Shaping a nanobody against a bacterial methylenetetrahydrofolate reductase

The chemical problem at this site was that it asked for very different things within a short distance. One loop carried acidic and basic side chains next to each other, a neighboring helix offered asparagine amides, and nearby lay a patch of methionine, leucine, valine and phenylalanine. A binder had to cover the greasy part while finding partners for any polar groups it took away from water.

The target was a bacterial methylenetetrahydrofolate reductase, or possibly one domain of it, with this sequence: AAGMSYFITQPVYSKEKIKEVYEATKHLDIPLFIGIMPIASYNNSLFLHNEVPGIKMSEDVLNQFKAVKDDKEKTKELSLRLSKELIDTVHEYFNGLYLITPFQRIDYSLELAAYSKAITQNKEAIS

The starting binder was a nanobody of 119 residues: QVQLAETGGGLVQPGGARTLSCAASESIVGFDNLGWYRQAPGKPRELVAEITDSGVTKYGDSLKGRFTISRDNAANTVNLQMNNLAPEDTALYYCNAEYTGGIFGAEYWGQGTQVTVSS

Structure prediction before any mutation:
């Protein structure tokens, strides 16, 4: 984009979307940061799916959150697990990640940041 | 934007009972979680009880069998029945409501109501 030195994407919620963004942007020589925002709850997942243009959740993701909607600890576990799976895929294609803190849940963002840092360190050790 | 007002606190004799009530300024039907927390002087805030929009409850470990949370969607209140109170239950009790049906959600706290159990 003219006048900017980088781009940050809307949050992504599928490996397919991450790959799609990669294919659409791999020829560009600009820094791209992929947005990751952990899903806070079943109701949050429904809002993102139904009301936010450009964001769709798979039926599988929605069903998983529905199954744990009454258990905050299991919801957190699910949210972090799915976010980590997305981060894994982001690291396969991109160097930049942008973590978005939902609902003042700073602990989620700190855990995901630590997870992402560990992946980067492992890549450096292998290479 | 949502205001929570706790009532029902005060001085209680050991072994006594109290019902705390939390009135919300807007409908509680859309909230994912409603709860009561407490904080004694010099201690961290701890969960007392929470109740989901489906009516599923969870209680703090040290409170087994003595406290009951309920919600009244028509009255826009969440209530905490406390039985067999002891001096260690002395604390400021806070109402909490959590809404996550938006992109960022919101969390609301009341100002708290003091429960003091005389020793």
């Amino acid at each position: 984009a003219a006048g900017m030195s980088y781009f940050i994407t809307q949050p992504v919620y599928s490996k397919e979307k991450i790959k799609e963004v990669y294919e659409a942007t791999k020829h560009l020589d600009i820094p791209l940061f992929i947005g990751i925002m952990p899903i806070a709850s079943y109701n949050n997942s429904l809002f993102l799916h139904n009301e936010v243009p450009g964001i769709k959740m798979s039926e599988d993701v929605l069903n998983q959150f529905k199954a744990v909607k009454d258990d905050k600890e299991k919801t957190k576990e699910l949210s972090l697990r799915l976010s980590k799976e997305l981060i894994d895929t982001v690291h396969e294609y991109f160097n930049g990640l942008y973590l978005i803190t939902p609902f003042q849940r700073i602990d989620y963002s700190l855990e995901l940041a630590a997870y992402s840092k560990a992946i980067t360190q492992n890549k450096e050790a292998i290479s | 934007q949502v205001q929570l007002a706790e009532t029902g606190g005060g001085l209680v004799q050991p072994g006594g009972a109290r019902t705390l009530s939390c009135a919300a300024s807007e409908s509680i039907v859309g909230f994912d979680n409603l709860g009561w927390y407490r904080q004694a002087p010099g201690k961290p805030r701890e969960l007392v009880a929470e109740i989901t929009d489906s009516g599923v409850t969870k209680y703090g470990d040290s409170l087994k069998g003595r406290f009951t949370i309920s919600r009244d969607n028509a009255a826009n209140t969440v209530n905490l029945q406390m039985n067999n109170l002891a001096p260690e239950d002395t604390a400021l009790y806070y109402c909490n409501a959590e809404y996550t049906g938006g992109i960022f959600g919101a969390e609301y706290w009341g100002q708290g109501t003091q429960v003091t159990v005389s020793s």

Residues are numbered sequentially along each chain, not by an antibody scheme. None of these binders was made or tested, so every structure and every effect on binding is a computed prediction. Each design was built from the best one so far, which I call the working design, and was compared with it.

Design 1. The change Y99W, in the binder's CDR3, was predicted to leave binding about the same. Tyr99 had only grazed the target's Phe103, and the larger tryptophan made no lasting contact at all. Nearby, the binder's Glu107 settled against the target's Gln104, while its Thr100 came away from the target's Phe103. A bigger ring apparently had little to offer at the edge of the interface, and the starting sequence remained the working design.

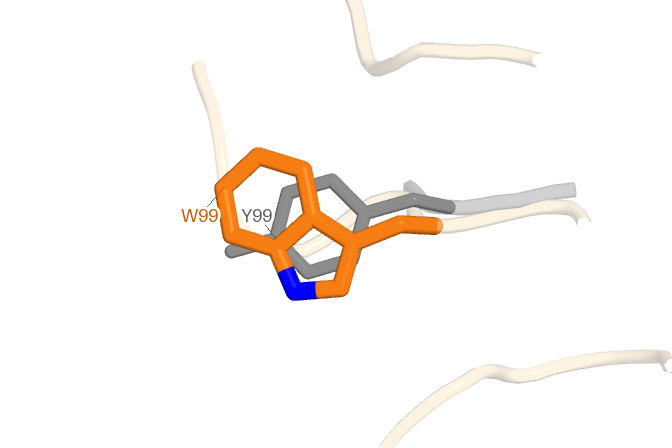
The Y99W change, with no target residue near enough to draw; in the close-ups the old side chain is gray, the new one orange and target residues blue. The close-ups each come from a single predicted structure, whose polar contacts are dashed; the text goes by what most predictions agree on, which may be fewer bonds.

Design 2. With N33D in CDR1, predicted binding was essentially unchanged. Asn33 had rested against the target's Lys72, and aspartate kept that contact while adding a salt bridge. Why did that buy nothing? The lysine was already paired with the binder's Glu50 and Glu98, so another carboxylate may have added little while costing more to strip of water. Asn33 stayed.

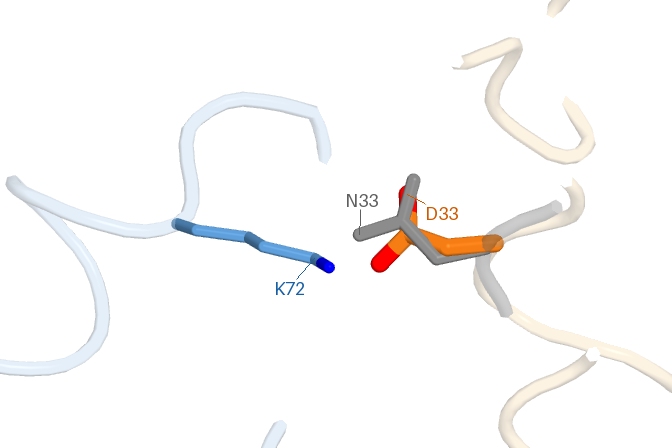
The N33D change beside the target's Lys72.

Design 3. S54Y, in CDR2, was predicted to weaken binding greatly. Ser54 had hydrogen-bonded to Lys69 and Asp70 in the target's charged loop, and with tyrosine there the nanobody could no longer be placed reliably on the target. Tyrosine also has a hydroxyl, but carries it at the far end of a bulky ring, where it probably could not do the serine's close-range job. The change was dropped.

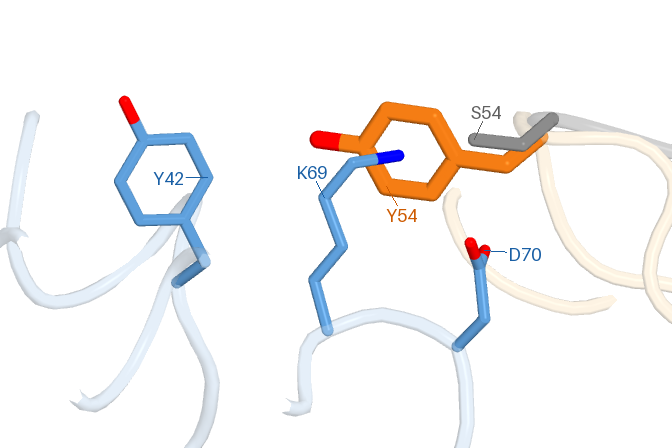
S54Y laid onto the earlier design's pose, with the target's Tyr42, Lys69 and Asp70.

Design 4. A106S, in CDR3, made no appreciable difference to predicted binding. Alanine and serine alike merely brushed the target's Phe103. The added hydroxyl found no partner on the target, and the working design kept its alanine.

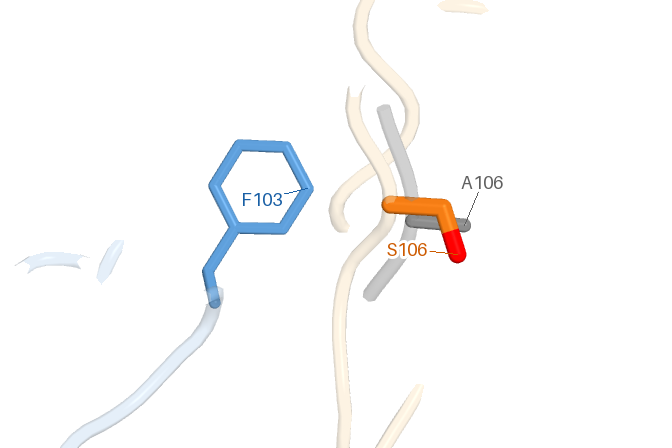
The A106S change near the target's Phe103.

Design 5. The nanobody carrying F104T, also in CDR3, was predicted to bind about as tightly as the working design. The binder's Phe104 had made a main-chain hydrogen bond with the main chain of the target's Phe103, whereas threonine made only glancing contact with that residue. The contacts did not explain why this loss cost so little, though the result suggested that the ring was not essential at this stage. Phe104 was retained.

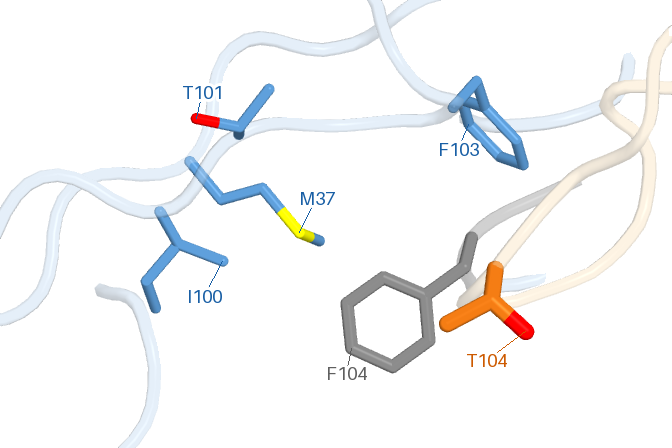
The F104T change among the target's Met37, Ile100, Thr101 and Phe103.

Design 6. With S54M, the nanobody was predicted to bind far more weakly. Methionine could not reproduce the serine's hydrogen bonds to the target's Lys69 and Asp70, and no dependable binding position emerged. Since a flexible chain fared as badly as the rigid tyrosine, the likely requirement was a small polar group held close to the backbone. Ser54 stayed.

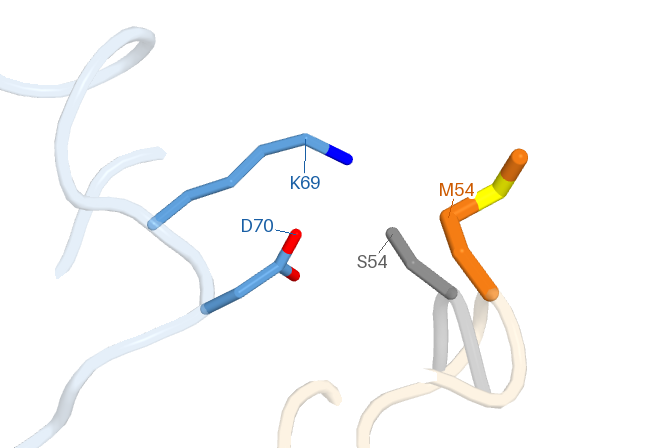
The S54M change beside the target's Lys69 and Asp70.

Design 7. D32W, T52N and G105F, one in each CDR, were together predicted to weaken binding sharply. In the working design, Asp32 lay against the target's Asn43 and hydrogen-bonded to it, Thr52 did the same with Asp70, and Gly105 just skimmed the target's Phe103. The variant's position on the target was too uncertain to read contacts from. Disturbed hydrogen bonds or crowding by the new rings could have been responsible, but no single change could be blamed, and none was kept.

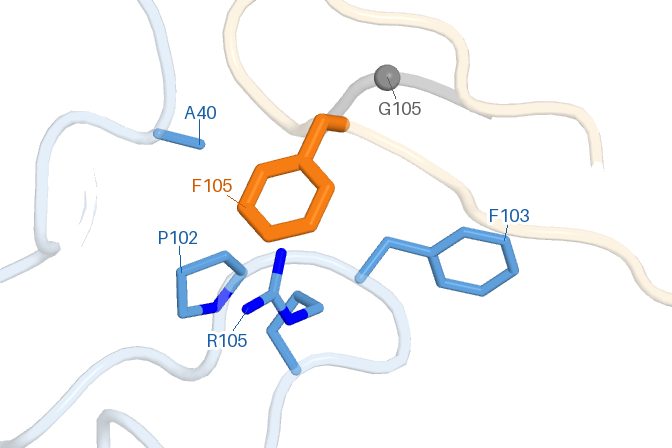
G105F, one of this design's changes, with the target's Ala40, Pro102, Phe103 and Arg105.

Design 8. Combining D32S, S54G and Y99N gave a nanobody predicted to bind more weakly. These changes shortened the side chain that had met the target's Asn43, removed the hydroxyl facing Lys69 and Asp70, and replaced a peripheral ring near the target's Phe103. Again the complex could not be modelled with confidence. Glycine adds no bulk, so the result fitted the idea that the Ser54 hydroxyl itself mattered, although the accompanying changes left that unproven. The starting sequence still stood.

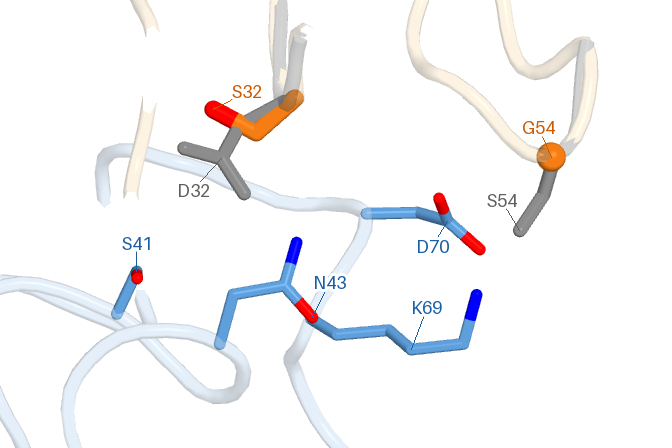
D32S and S54G laid onto the earlier design's pose, with the target's Ser41, Asn43, Lys69 and Asp70.

Design 9. E50Y, in CDR2, was predicted to strengthen binding. Glu50 had formed a salt bridge with the target's Lys72; tyrosine instead lay against that lysine and hydrogen-bonded to its backbone. Other contacts appeared too: the binder's framework Tyr37 hydrogen-bonded to Lys72, its Lys58 paired with the target's Asp71, and its Asp32 reached the target's Ser41. Remember that lysine is a long hydrocarbon chain as well as a charge. A ring able to cover that chain and anchor its hydroxyl on the backbone seemed to suit it better than another acid. This became the working design.

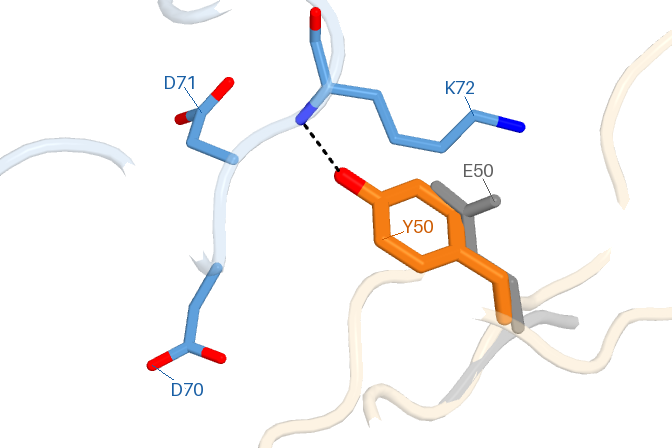
The E50Y change with the target's Asp70, Asp71 and Lys72.

Design 10. Adding I103F, in CDR3, left predicted binding much as it was. The binder's Ile103 had nestled against the target's Met37, Phe47 and Val52, and phenylalanine extended that reach to Pro11 and Leu48. However, this position's backbone hydrogen bond to the target's Asn44 was no longer seen, and the binder's Thr100 lost its packing against Ser41. The wider hydrophobic contact may have been offset by a poorer seating of the loop. The working design kept isoleucine.

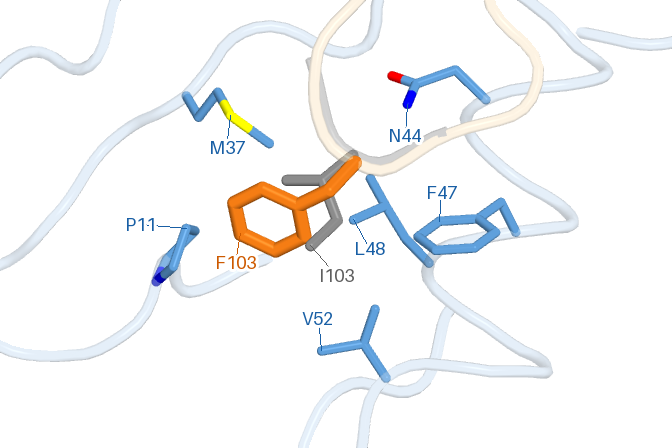
The I103F change among the target's Pro11, Met37, Asn44, Phe47, Leu48 and Val52.

Design 11. Y50M was predicted to make the nanobody bind more weakly. Methionine still lay along the target's Lys72, but lacked the tyrosine's hydrogen bond to its backbone. The binder also lost the contacts from Tyr37 to Lys72, from Lys58 to Asp71 and from Thr100 to Ser41. Covering the lysine was evidently not enough; the hydroxyl, the ring's shape or both probably helped organize the surrounding contacts. Tyr50 stayed.

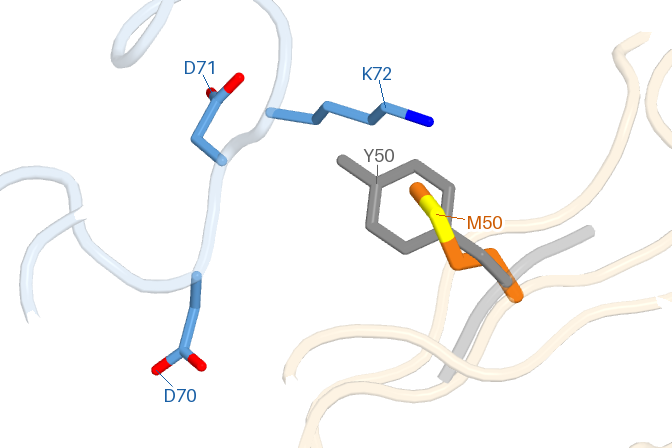
The Y50M change with the target's Asp70, Asp71 and Lys72.

Design 12. Predicted binding was about level after G101S, in CDR3. Glycine had been only marginally in contact with the target's Asn43 and Phe47, and the same was true of serine. There appeared to be room for a small side chain but no reward for it, so the change was not carried forward.

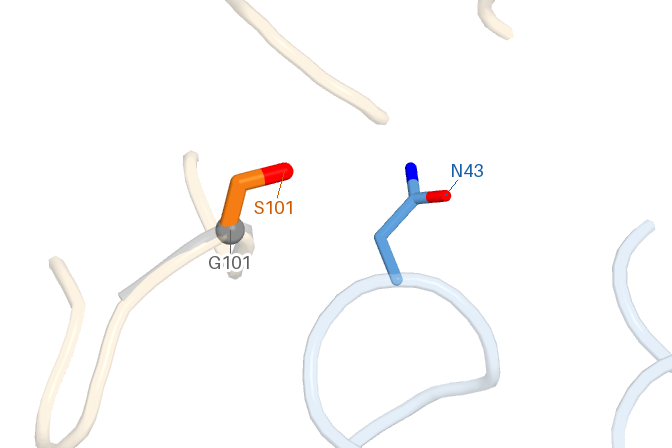
The G101S change near the target's Asn43.

Design 13. A design with Y50E, G101A and E107K was predicted to bind much more weakly. It gave up the tyrosine's hold on the target's Lys72, added a methyl group near Asn43 and Phe47, and reversed the charge of a residue that had leaned on Gln104. No trustworthy complex was obtained. The starting nanobody had docked with Glu50, so that reversion was unlikely to be the whole story. A new lysine might have been unwelcome in the region of the target's Arg105, but the effects could not be separated. All were discarded.

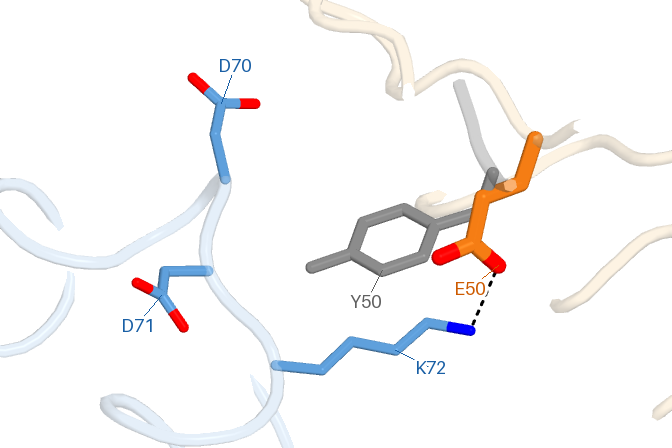
Y50E, one of this design's changes, with the target's Asp70, Asp71 and Lys72.

Design 14. T57A, in CDR2, was predicted neither to strengthen nor to weaken binding appreciably. Neither threonine nor alanine kept any regular contact with the target. Elsewhere, the binder's Asp32 and Thr100 lost contacts with the target's Ser41, and its Phe104 drew away from Met37, which suggested that those contacts were not decisive. The working design was unchanged.

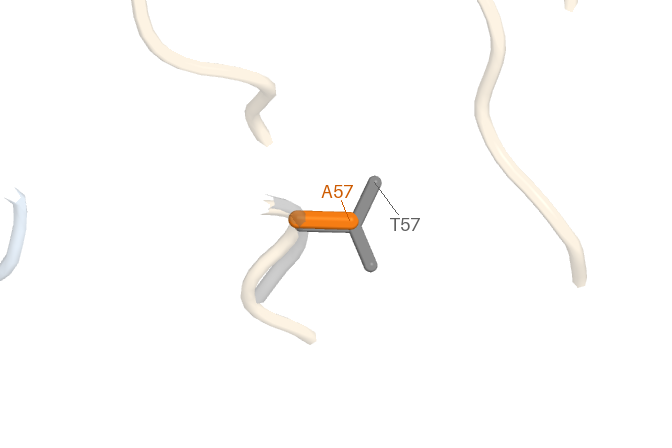
The T57A change, with no target residue close enough to draw.

Design 15. The change N33E was predicted to weaken binding. Like the aspartate tried earlier, glutamate kept the asparagine's contact with the target's Lys72 and added a salt bridge, while the binder's Asp32 lost its hydrogen bond to Ser41. That bond had also vanished with T57A at no clear cost, so it was a poor explanation by itself. Perhaps the longer acid fitted awkwardly around a lysine that already had partners. Neither acid had improved on Asn33, which was kept.

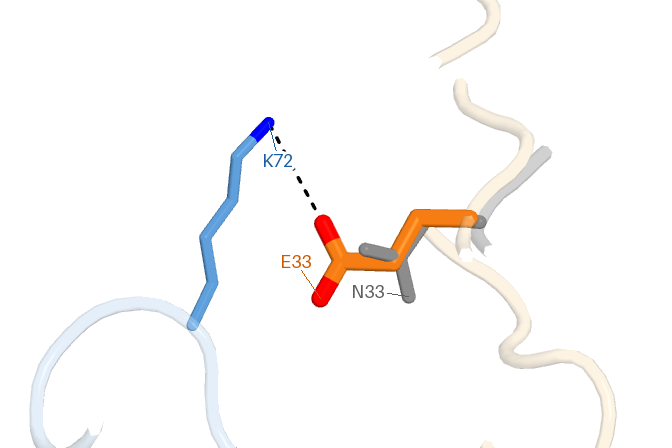
The N33E change beside the target's Lys72.

Design 16. With G102T, I103F and E107G together in CDR3, the nanobody was predicted to bind far more tightly. Thr102 preserved the glycine's backbone hydrogen bond to the target's Asn44. The binder's Phe103 pressed against Pro11, Met37, Leu48 and Val52, giving up Phe47 but this time retaining its own backbone bond to Asn44. Gly107 only skirted the target's Phe103 and Gln104, and the binder's Phe104 gained contact with Ile100. The contacts from the binder's Asp32 to Ser41 and from its Thr100 to Ala40 were lost. Because I103F alone had been neutral, the gain needed at least one of the other changes. Perhaps threonine restrained the loop while glycine let its far end relax, but neither was tried alone. The whole set entered the working design.

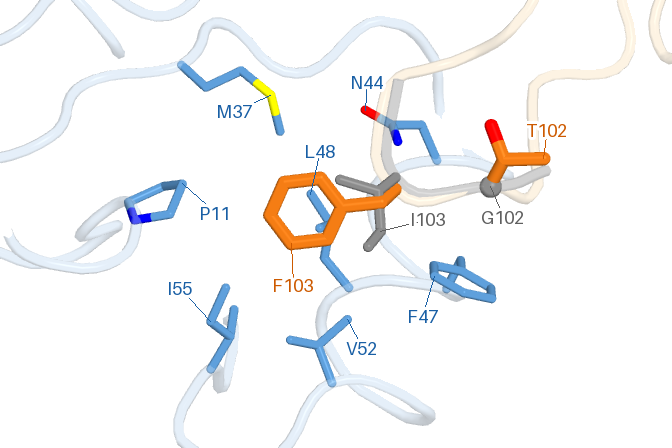
I103F and G102T with the target's Pro11, Met37, Asn44, Phe47, Leu48, Val52 and Ile55.

Design 17. N33R, S54R and V56Y were jointly predicted to weaken binding severely. All faced the target's charged loop, where Asn33 had met Lys72, Ser54 had bonded to Lys69 and Asp70, and Val56 had rested on Asp70. The model gave no convincing placement for this variant. Added bulk and positive charge next to the target's lysines were plausible causes, as was the loss of Ser54, though their shares were unknown. The changes were not adopted.

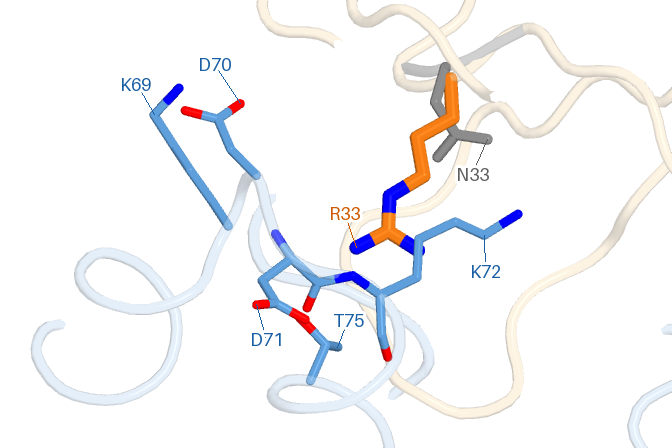
N33R laid onto the earlier design's pose, with the target's Lys69, Asp70, Asp71, Lys72 and Thr75.

The best design overall was design 16, which carried E50Y, G102T, I103F and E107G. It was predicted to bind far more tightly than the starting nanobody, with an interface modelled at moderate confidence. Its sequence was: QVQLAETGGGLVQPGGARTLSCAASESIVGFDNLGWYRQAPGKPRELVAYITDSGVTKYGDSLKGRFTISRDNAANTVNLQMNNLAPEDTALYYCNAEYTGTFFGAGYWGQGTQVTVSS

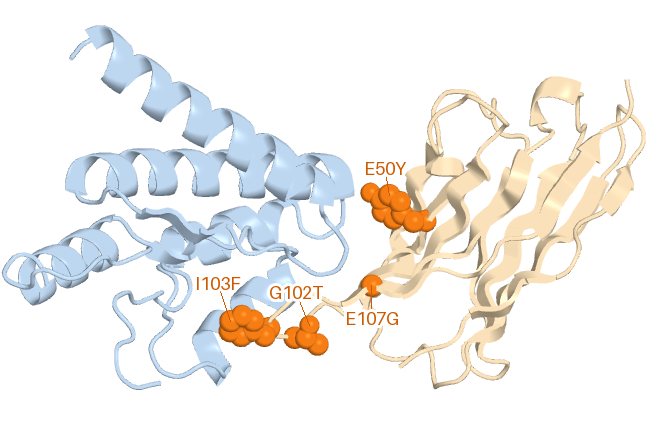
The whole final complex, with the target pale blue, the binder pale orange and the side chains that differ from the start as orange spheres.

So what did this target want? At its charged loop, the predictions favored compact hydroxyl side chains, the binder's Ser54 and Thr52, facing Lys69 and Asp70. Around the target's Lys72, they favored tyrosine at binder position 50, covering the side chain and bonding to the loop's backbone, with Tyr37 and a neutral Asn33 alongside. Salt bridges remained from the binder's Glu98 to Lys72 and Arg105, and from its Lys58 to Asp71, although neither binder residue was ever varied.

At the helix and hydrophobic patch, the predictions favored a CDR3 whose backbone at positions 100, 102 and 103 hydrogen-bonded to the target's Asn44, with the binder's Asp32 meeting Asn43. Binder position 103 suited a large hydrophobic side chain against Met37 and Val52, and phenylalanine came out ahead only in company with Thr102 and Gly107. Single changes at binder positions 57, 99, 101, 104 and 106 made little difference. The predictions argued against replacing Ser54, giving up Tyr50, crowding the charged loop with large or basic side chains, and adding acids around Lys72 simply to make another salt bridge.